The target is a ubiquitin-like domain-containing protein from sordariomyceta.

Target sequence: MSGSDENGSPGSAPSKPEEAQQTEHLNIKVTDNNNEVFFKIKRTTQLKKLMDAFCERQGKAPSSVRFLFDGSRVQATDSPDTLDMQDGDTLEVHQEQIGGSA

Starting nanobody, numbered sequentially along the chain: QVQLQESGGGLVQAGGSLRLSCTTSGFTISSYPMSWFRQAPGEEREFVGEIDDFIDETRYADSVKGRFTISRDNAKNTFYLQMNSLKTEDTAVYYCARRRNPSSSYGDPEDYDPWGQGTQVTVSS

All structures and outcomes here come from computed predictions, not from measurements.

The first trial makes S31L in CDR1, F54L in CDR2 and S103G in CDR3, and predicted affinity increases. L31 trades serine's hydrogen bond to target E56 for broader contact with the helix at K49, D52, A53 and E56. L54 keeps phenylalanine's place against target F39 and I41, while G103 retains a main-chain hydrogen bond to target F38. Covering more of the helix may help, though no mutation is isolated. This design becomes the incumbent, the best so far and the base for subsequent mutations.

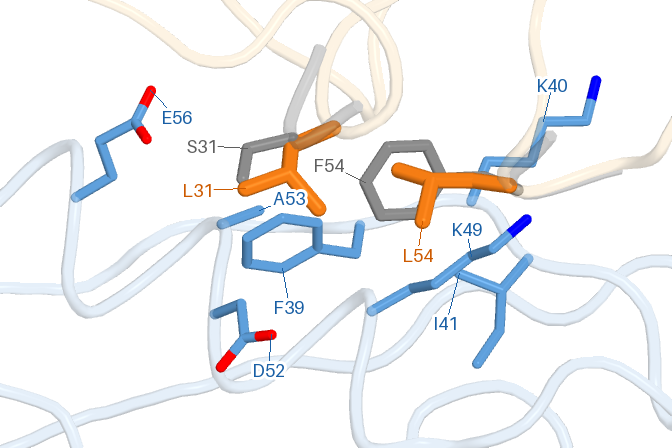
F54L and S31L near target F39, I41, K49 and E56, with old side chains gray, new ones orange and target residues blue. The close-ups each come from a single predicted structure, whose polar contacts are dashed; some don't hold up in repeat predictions, and the text doesn't count them.

Trial 2 combines F27N and T28Y in CDR1 with R100D in CDR3, which is expected to hurt badly. In the incumbent, F27 only grazes target E56, T28 hydrogen-bonds to it, and R100 makes a backbone hydrogen bond to target R57. The variant cannot be placed reliably, so its contacts are unknown. Replacing the small threonine and reversing a charge are both plausible causes.

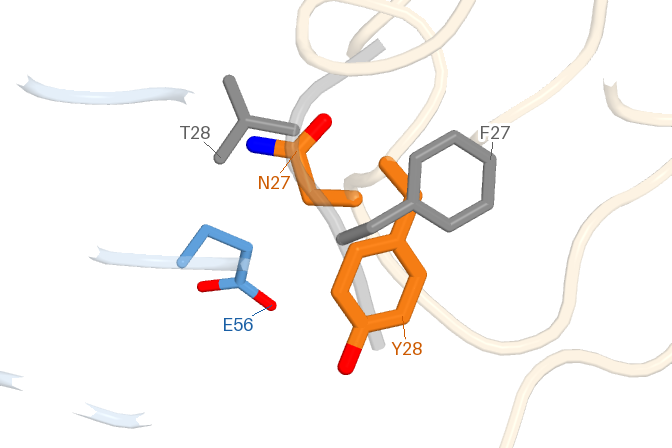
T28Y and F27N beside target E56.

D53W in CDR2 and P102L in CDR3 make trial 3 a much poorer predicted binder. Binder D53 had only brushed target K49, but P102 rested on the strand residues V37 and F39. No dependable binding mode emerges. Leucine is also hydrophobic, but it may not hold the loop as proline does, and tryptophan may be too bulky.

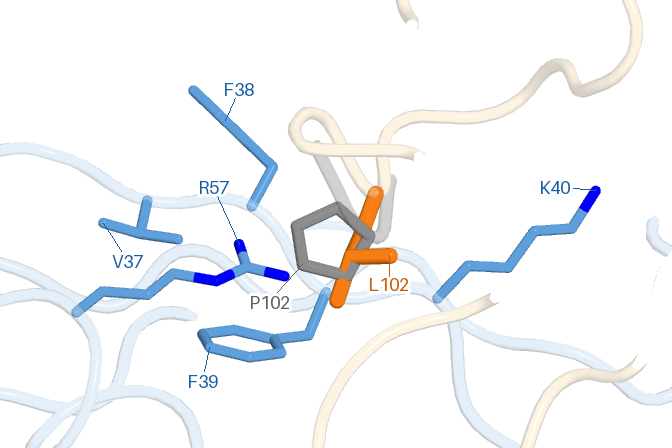
P102L with target V37, F38, F39, K40 and R57.

In trial 4, D53E, I55E and G103S sharply decrease predicted affinity. The modelled complex is too uncertain to read. Serine at 103 was compatible with the starting interface, so suspicion falls more on CDR2. There, I55E puts a charge where isoleucine lay against target H25, K40 and I41, and D53E lengthens an acid near target K49.

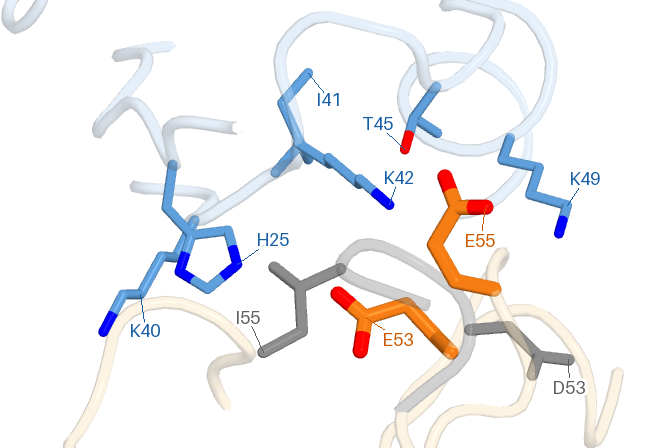
I55E and D53E overlaid on the incumbent's pose, near target H25, K40, I41 and K49.

Trial 5 pairs L31I with I55V and is predicted to be very harmful. L31 had covered the target helix and I55 the strands at H25, K40 and I41, but the variant finds no convincing position. Both swaps preserve hydrophobicity, which suggests that shape matters: isoleucine branches closer to the backbone than leucine, and valine has less reach than isoleucine.

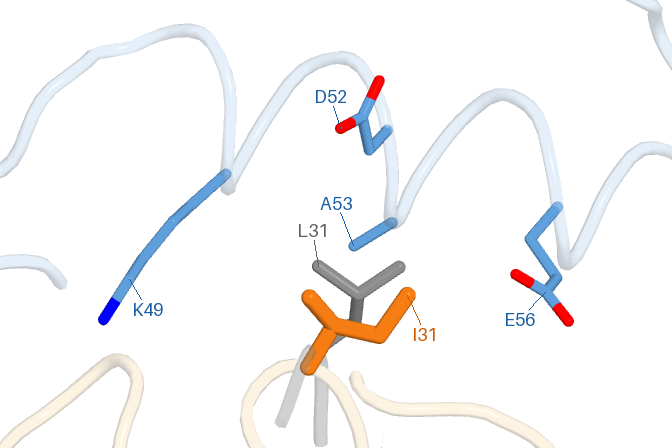
L31I beside target K49, D52, A53 and E56.

Trial 6 introduces N101E and D108Y in CDR3, giving a much better predicted binder. Neither position touches the target consistently, before or after. Elsewhere, binder D53 gains a salt bridge to target K49, and binder L54 reaches target L50. An indirect effect on loop shape is possible, but the contacts do not explain how either mutation acts. Both join the incumbent.

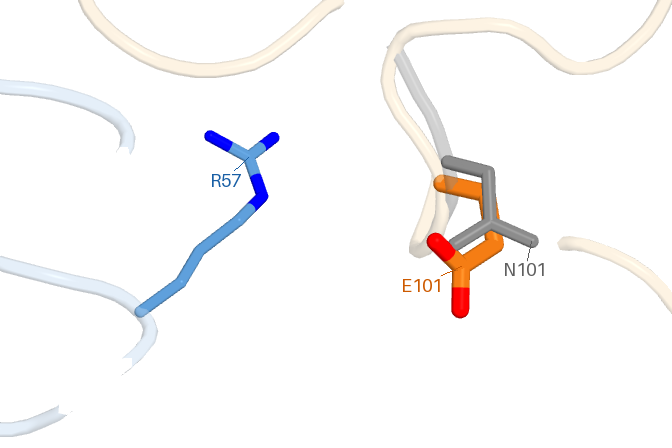
N101E and target R57.

With L31S and D53E in trial 7, predicted affinity falls steeply. The incumbent's L31 lies against target D52, A53 and E56, and its D53 now pairs with target K49. The variant has no trustworthy placement. Serine offers the helix far less nonpolar surface, while glutamate keeps the charge but may hold it in a different spot.

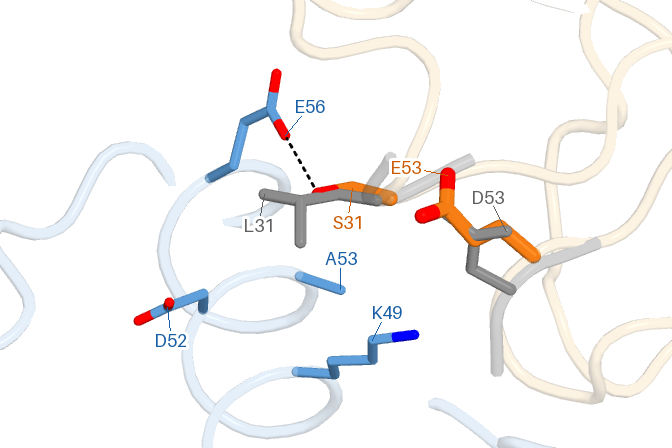
L31S and D53E along target K49, D52, A53 and E56.

Trial 8 tries F27N, I55Y and P102W, a set expected to hurt greatly. Binder F27 was peripheral, but I55 fitted against target H25, K40 and I41, and P102 against V37, F39 and R57. Large aromatic rings may crowd these two sites, although the new complex is too uncertain to show it.

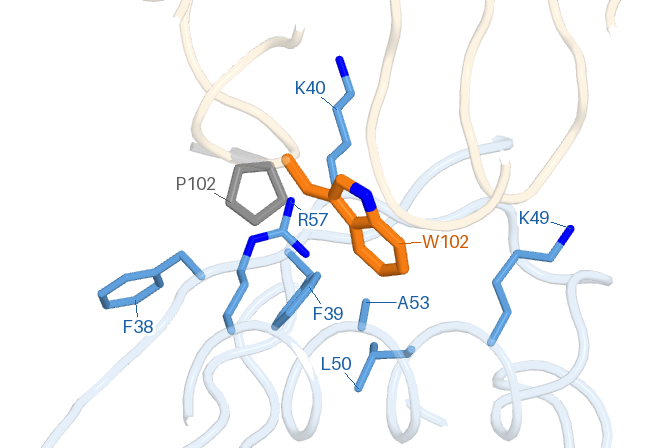
P102W superimposed on the incumbent's pose, among target F38, F39, A53 and R57.

T28D, Y32W and L54D leave trial 9 a far poorer predicted binder. Binder T28 and Y32 had both hydrogen-bonded to target E56, while L54 nestled among target F39, I41, K49 and L50. No reliable arrangement replaces these contacts. Aspartate could repel E56 from position 28 and be costly to bury at 54, and tryptophan lacks tyrosine's hydroxyl.

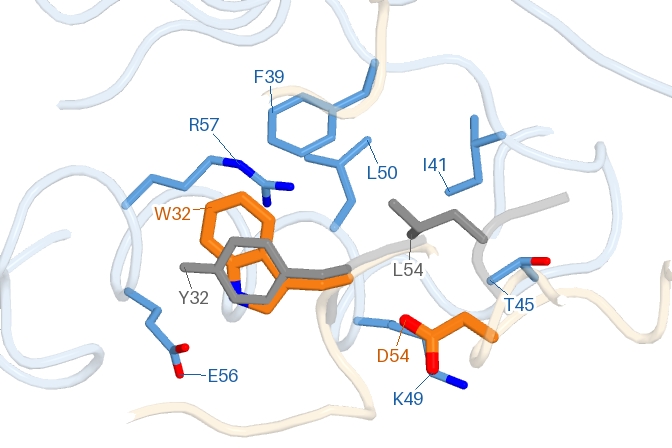
L54D and Y32W mapped onto the incumbent's pose, with target F39, I41, L50, E56 and R57.

Predicted affinity decreases in trial 10, which makes T28I, I55V and G103A. I28 still meets target E56 but loses threonine's side-chain hydrogen bond. V55 and A103 stay against the strands, without the backbone hydrogen bonds to target H25 and F38. Binder Y32 also loses its bond to E56, and binder D53 switches its salt bridge from target K49 to R57. A new bridge from binder D52 to target K40 apparently does not compensate.

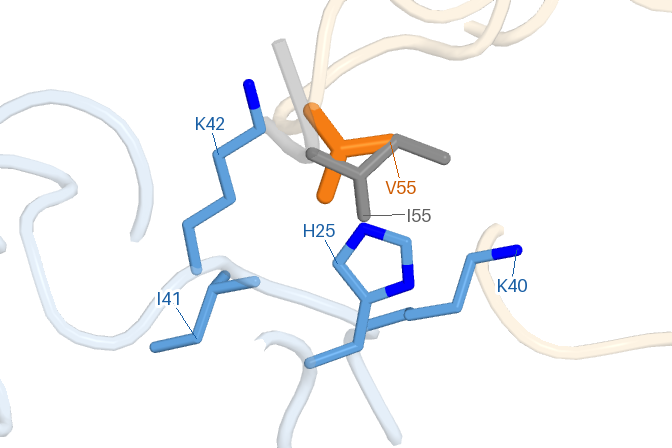
I55V against target H25, K40, I41 and K42.

Trial 11, with Y32H, I55W and D56Q, is predicted to be strongly harmful. The mutations shrink the ring that lay on target E56 and R57, enlarge the side chain beside target H25, and remove the charge that paired with target K42. Any of these could matter, and without a credible modelled complex the cause stays open.

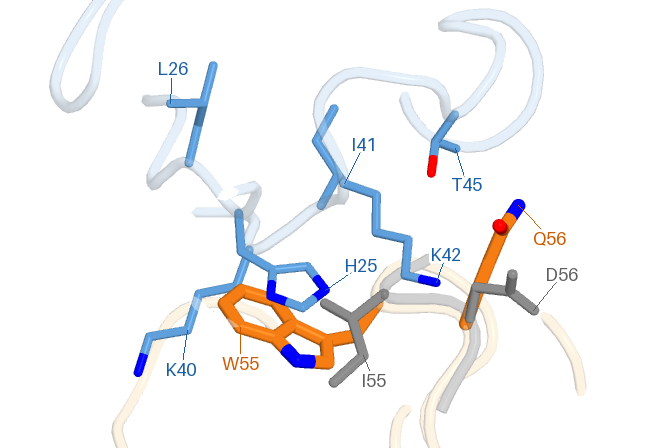
I55W and D56Q near target H25, K40, I41 and K42.

Trial 12 couples L31S with D53F, and predicted affinity drops a long way. S31 still touches target A53 and E56 but loses D52 and the backbone bond to R57. F53 has a backbone hydrogen bond to target K49 in place of the salt bridge. Binder L54 loses target L50 and its main-chain bond with K42, which now bonds to binder I55. CDR2 seems to settle less favorably, despite a new bridge from its D56 to target K49.

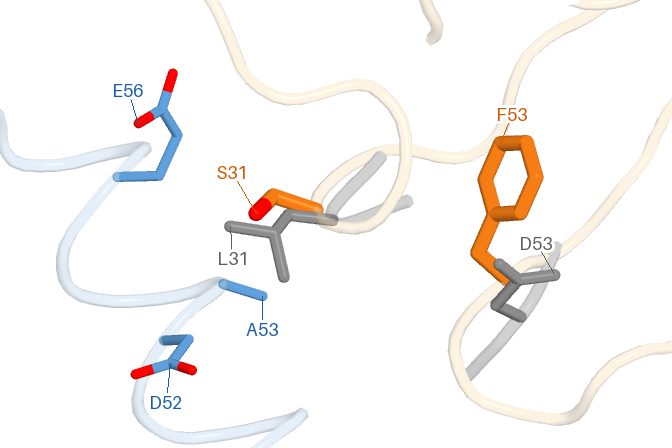
L31S and D53F by target D52, A53 and E56, with the old binder overlaid on the new pose.

The CDR2 mutations L54K and I55F in trial 13 are expected to hurt severely. Both original side chains leaned on target I41, with L54 also reaching F39 and L50. The variant's position is unresolved. Lysine's charge probably suits this oily patch poorly, and phenylalanine may not fit where isoleucine did.

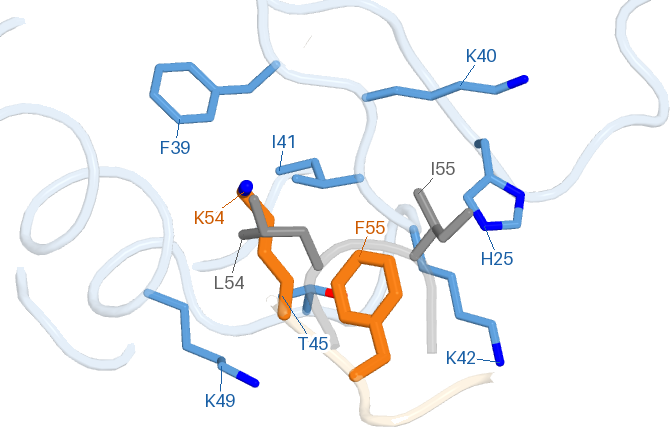
L54K and I55F among target H25, F39, I41 and K49.

Trial 14 brings S30D in CDR1 and G103I in CDR3, and the pair is predicted to be helpful. Where serine only skimmed target K49, D30 forms a salt bridge, while binder D53 gives up its own. I103 loses glycine's main-chain bond but spreads across target N27, F38 and K40. A backbone bond to target R57 also passes from binder L31 to R100. The new charge pair, the wider strand coverage or both could explain the gain, and both mutations are carried forward.

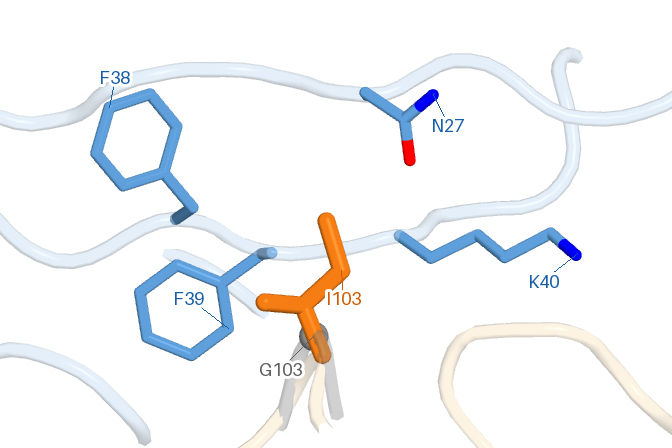
G103I over target N27, F38, F39 and K40.

A much poorer predicted binder results from Y32T and E101K in trial 15. Binder Y32 had hydrogen-bonded to target E56 and lain against R57, a residue that binder E101 only just reached. There is no reliable new geometry to inspect. Threonine is probably too short to stand in for tyrosine, and lysine may be repelled by the arginine.

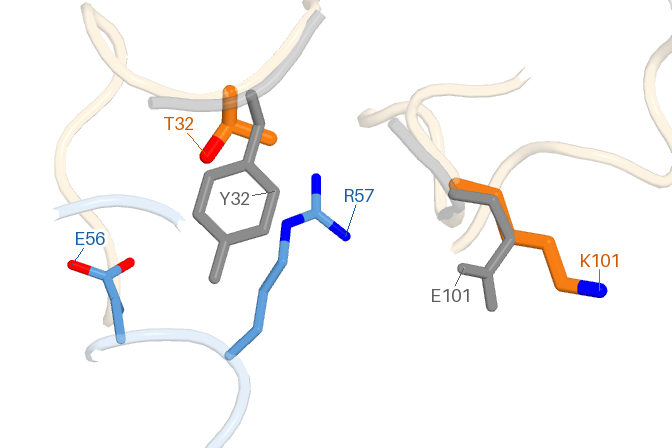
Y32T and E101K placed on the incumbent's pose, beside target E56 and R57.

Trial 16 makes T28S, D30S and D53E, which together are expected to hurt. S28 preserves threonine's hydrogen bonds to target E56. S30 loses the salt bridge to target K49, and E53 picks one up. Position 30 may be the better place from which to pair with this lysine, though the loss of threonine's methyl group could also contribute.

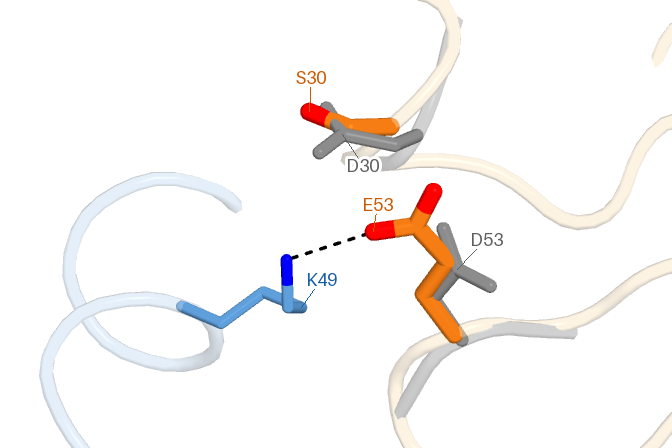
D53E and D30S around target K49.

In trial 17, I55Y and I103V lower predicted affinity substantially. Y55 leaves target K40 and hydrogen-bonds to T45 and the backbone of K42. V103 keeps target F38 and gains F39, but loses N27 and K40. The whole binder shifts, and its L54 loses target F39 along with the backbone bonds to K42 and T45. Tyrosine may be making its new bonds at its neighbor's expense.

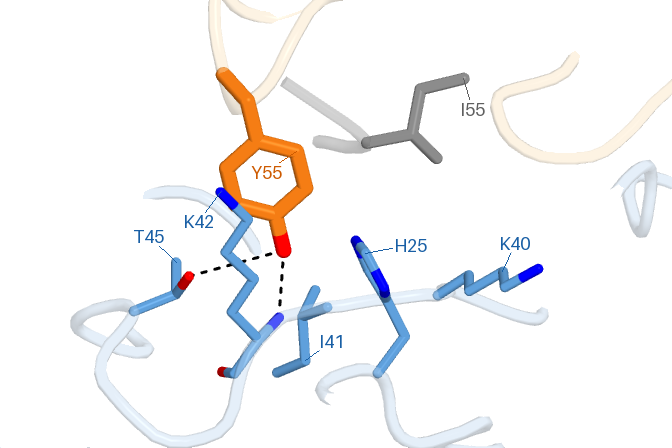
I55Y near target H25, I41, K42 and T45, with the old binder superimposed on the new pose.

L31S, D53Y and I103S, combined in trial 18, are predicted to be highly harmful. The serines replace side chains that covered the target helix and the strand surface at N27, F38 and K40, while tyrosine adds bulk beside target K49. Lost nonpolar contact is a reasonable explanation, but no clear binding mode is available to support it.

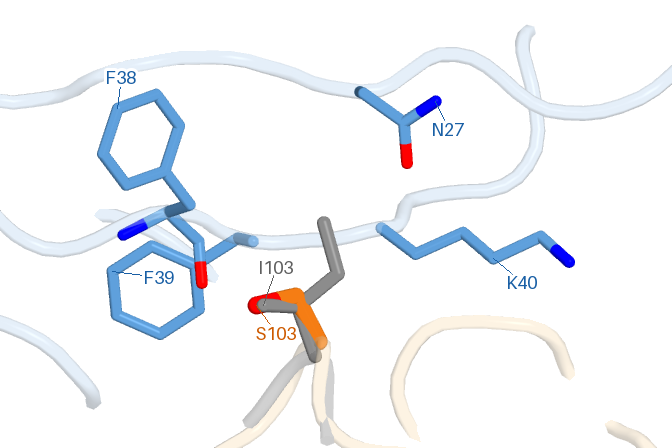
I103S overlaid on the incumbent's pose, with target N27, F38, F39 and K40.

Trial 19 tests Y32F with D56T, and predicted affinity decreases sharply. F32 still rests on target E56 and R57 but has no hydroxyl for the hydrogen bond. T56 loses the salt bridge to target K42 and hardly reaches it. Binder L54 also slips off target L50, while binder D53 regains its bridge to K49. One or both of the deleted polar interactions probably matter a great deal.

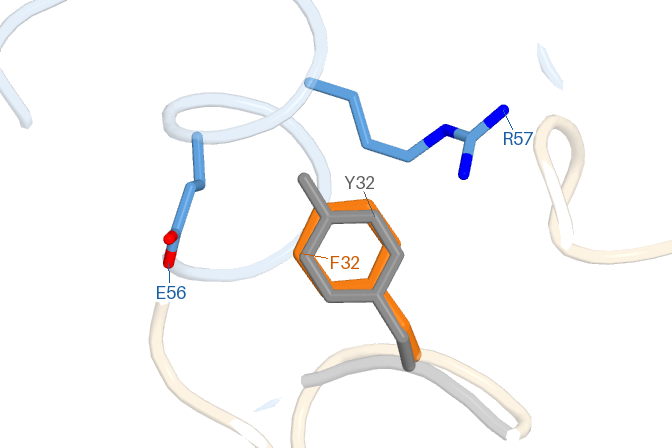
Y32F next to target E56 and R57.

The best design overall is the one from trial 14, a far better predicted binder than the start, with a confidently modelled interface. It carries S30D, S31L, F54L, N101E, S103I (by way of glycine) and D108Y.

Final sequence: QVQLQESGGGLVQAGGSLRLSCTTSGFTIDLYPMSWFRQAPGEEREFVGEIDDLIDETRYADSVKGRFTISRDNAKNTFYLQMNSLKTEDTAVYYCARRREPISSYGYPEDYDPWGQGTQVTVSS

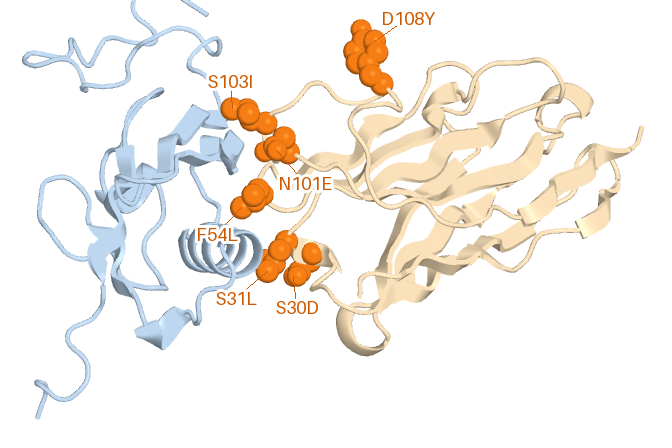
The final complex, with the target pale blue, the binder pale orange and side chains that differ from the start as orange spheres.

The predictions favor a binder that covers this target's helix and neighboring strands with well-fitted hydrophobic side chains. Binder L31 lies along the helix, L54 sits among F39, I41 and L50, and I55 meets H25, K40 and I41. In CDR3, P102 covers target V37 and F39, and I103 covers N27, F38 and K40.

Around that core, they favor hydroxyls at binder positions 28 and 32 for target E56, and acids at 30 and 56 for target K49 and K42, respectively. They also favor keeping binder D53 and the E101 and Y108 pair, whose benefit remains unexplained.

Because mutations always came in groups, the warnings are inferences. The predictions argue against a charge at 54 or 55, aromatic bulk at 53 or 55, replacing P102, trimming L31 to serine, and giving up the polar groups of Y32 and D56.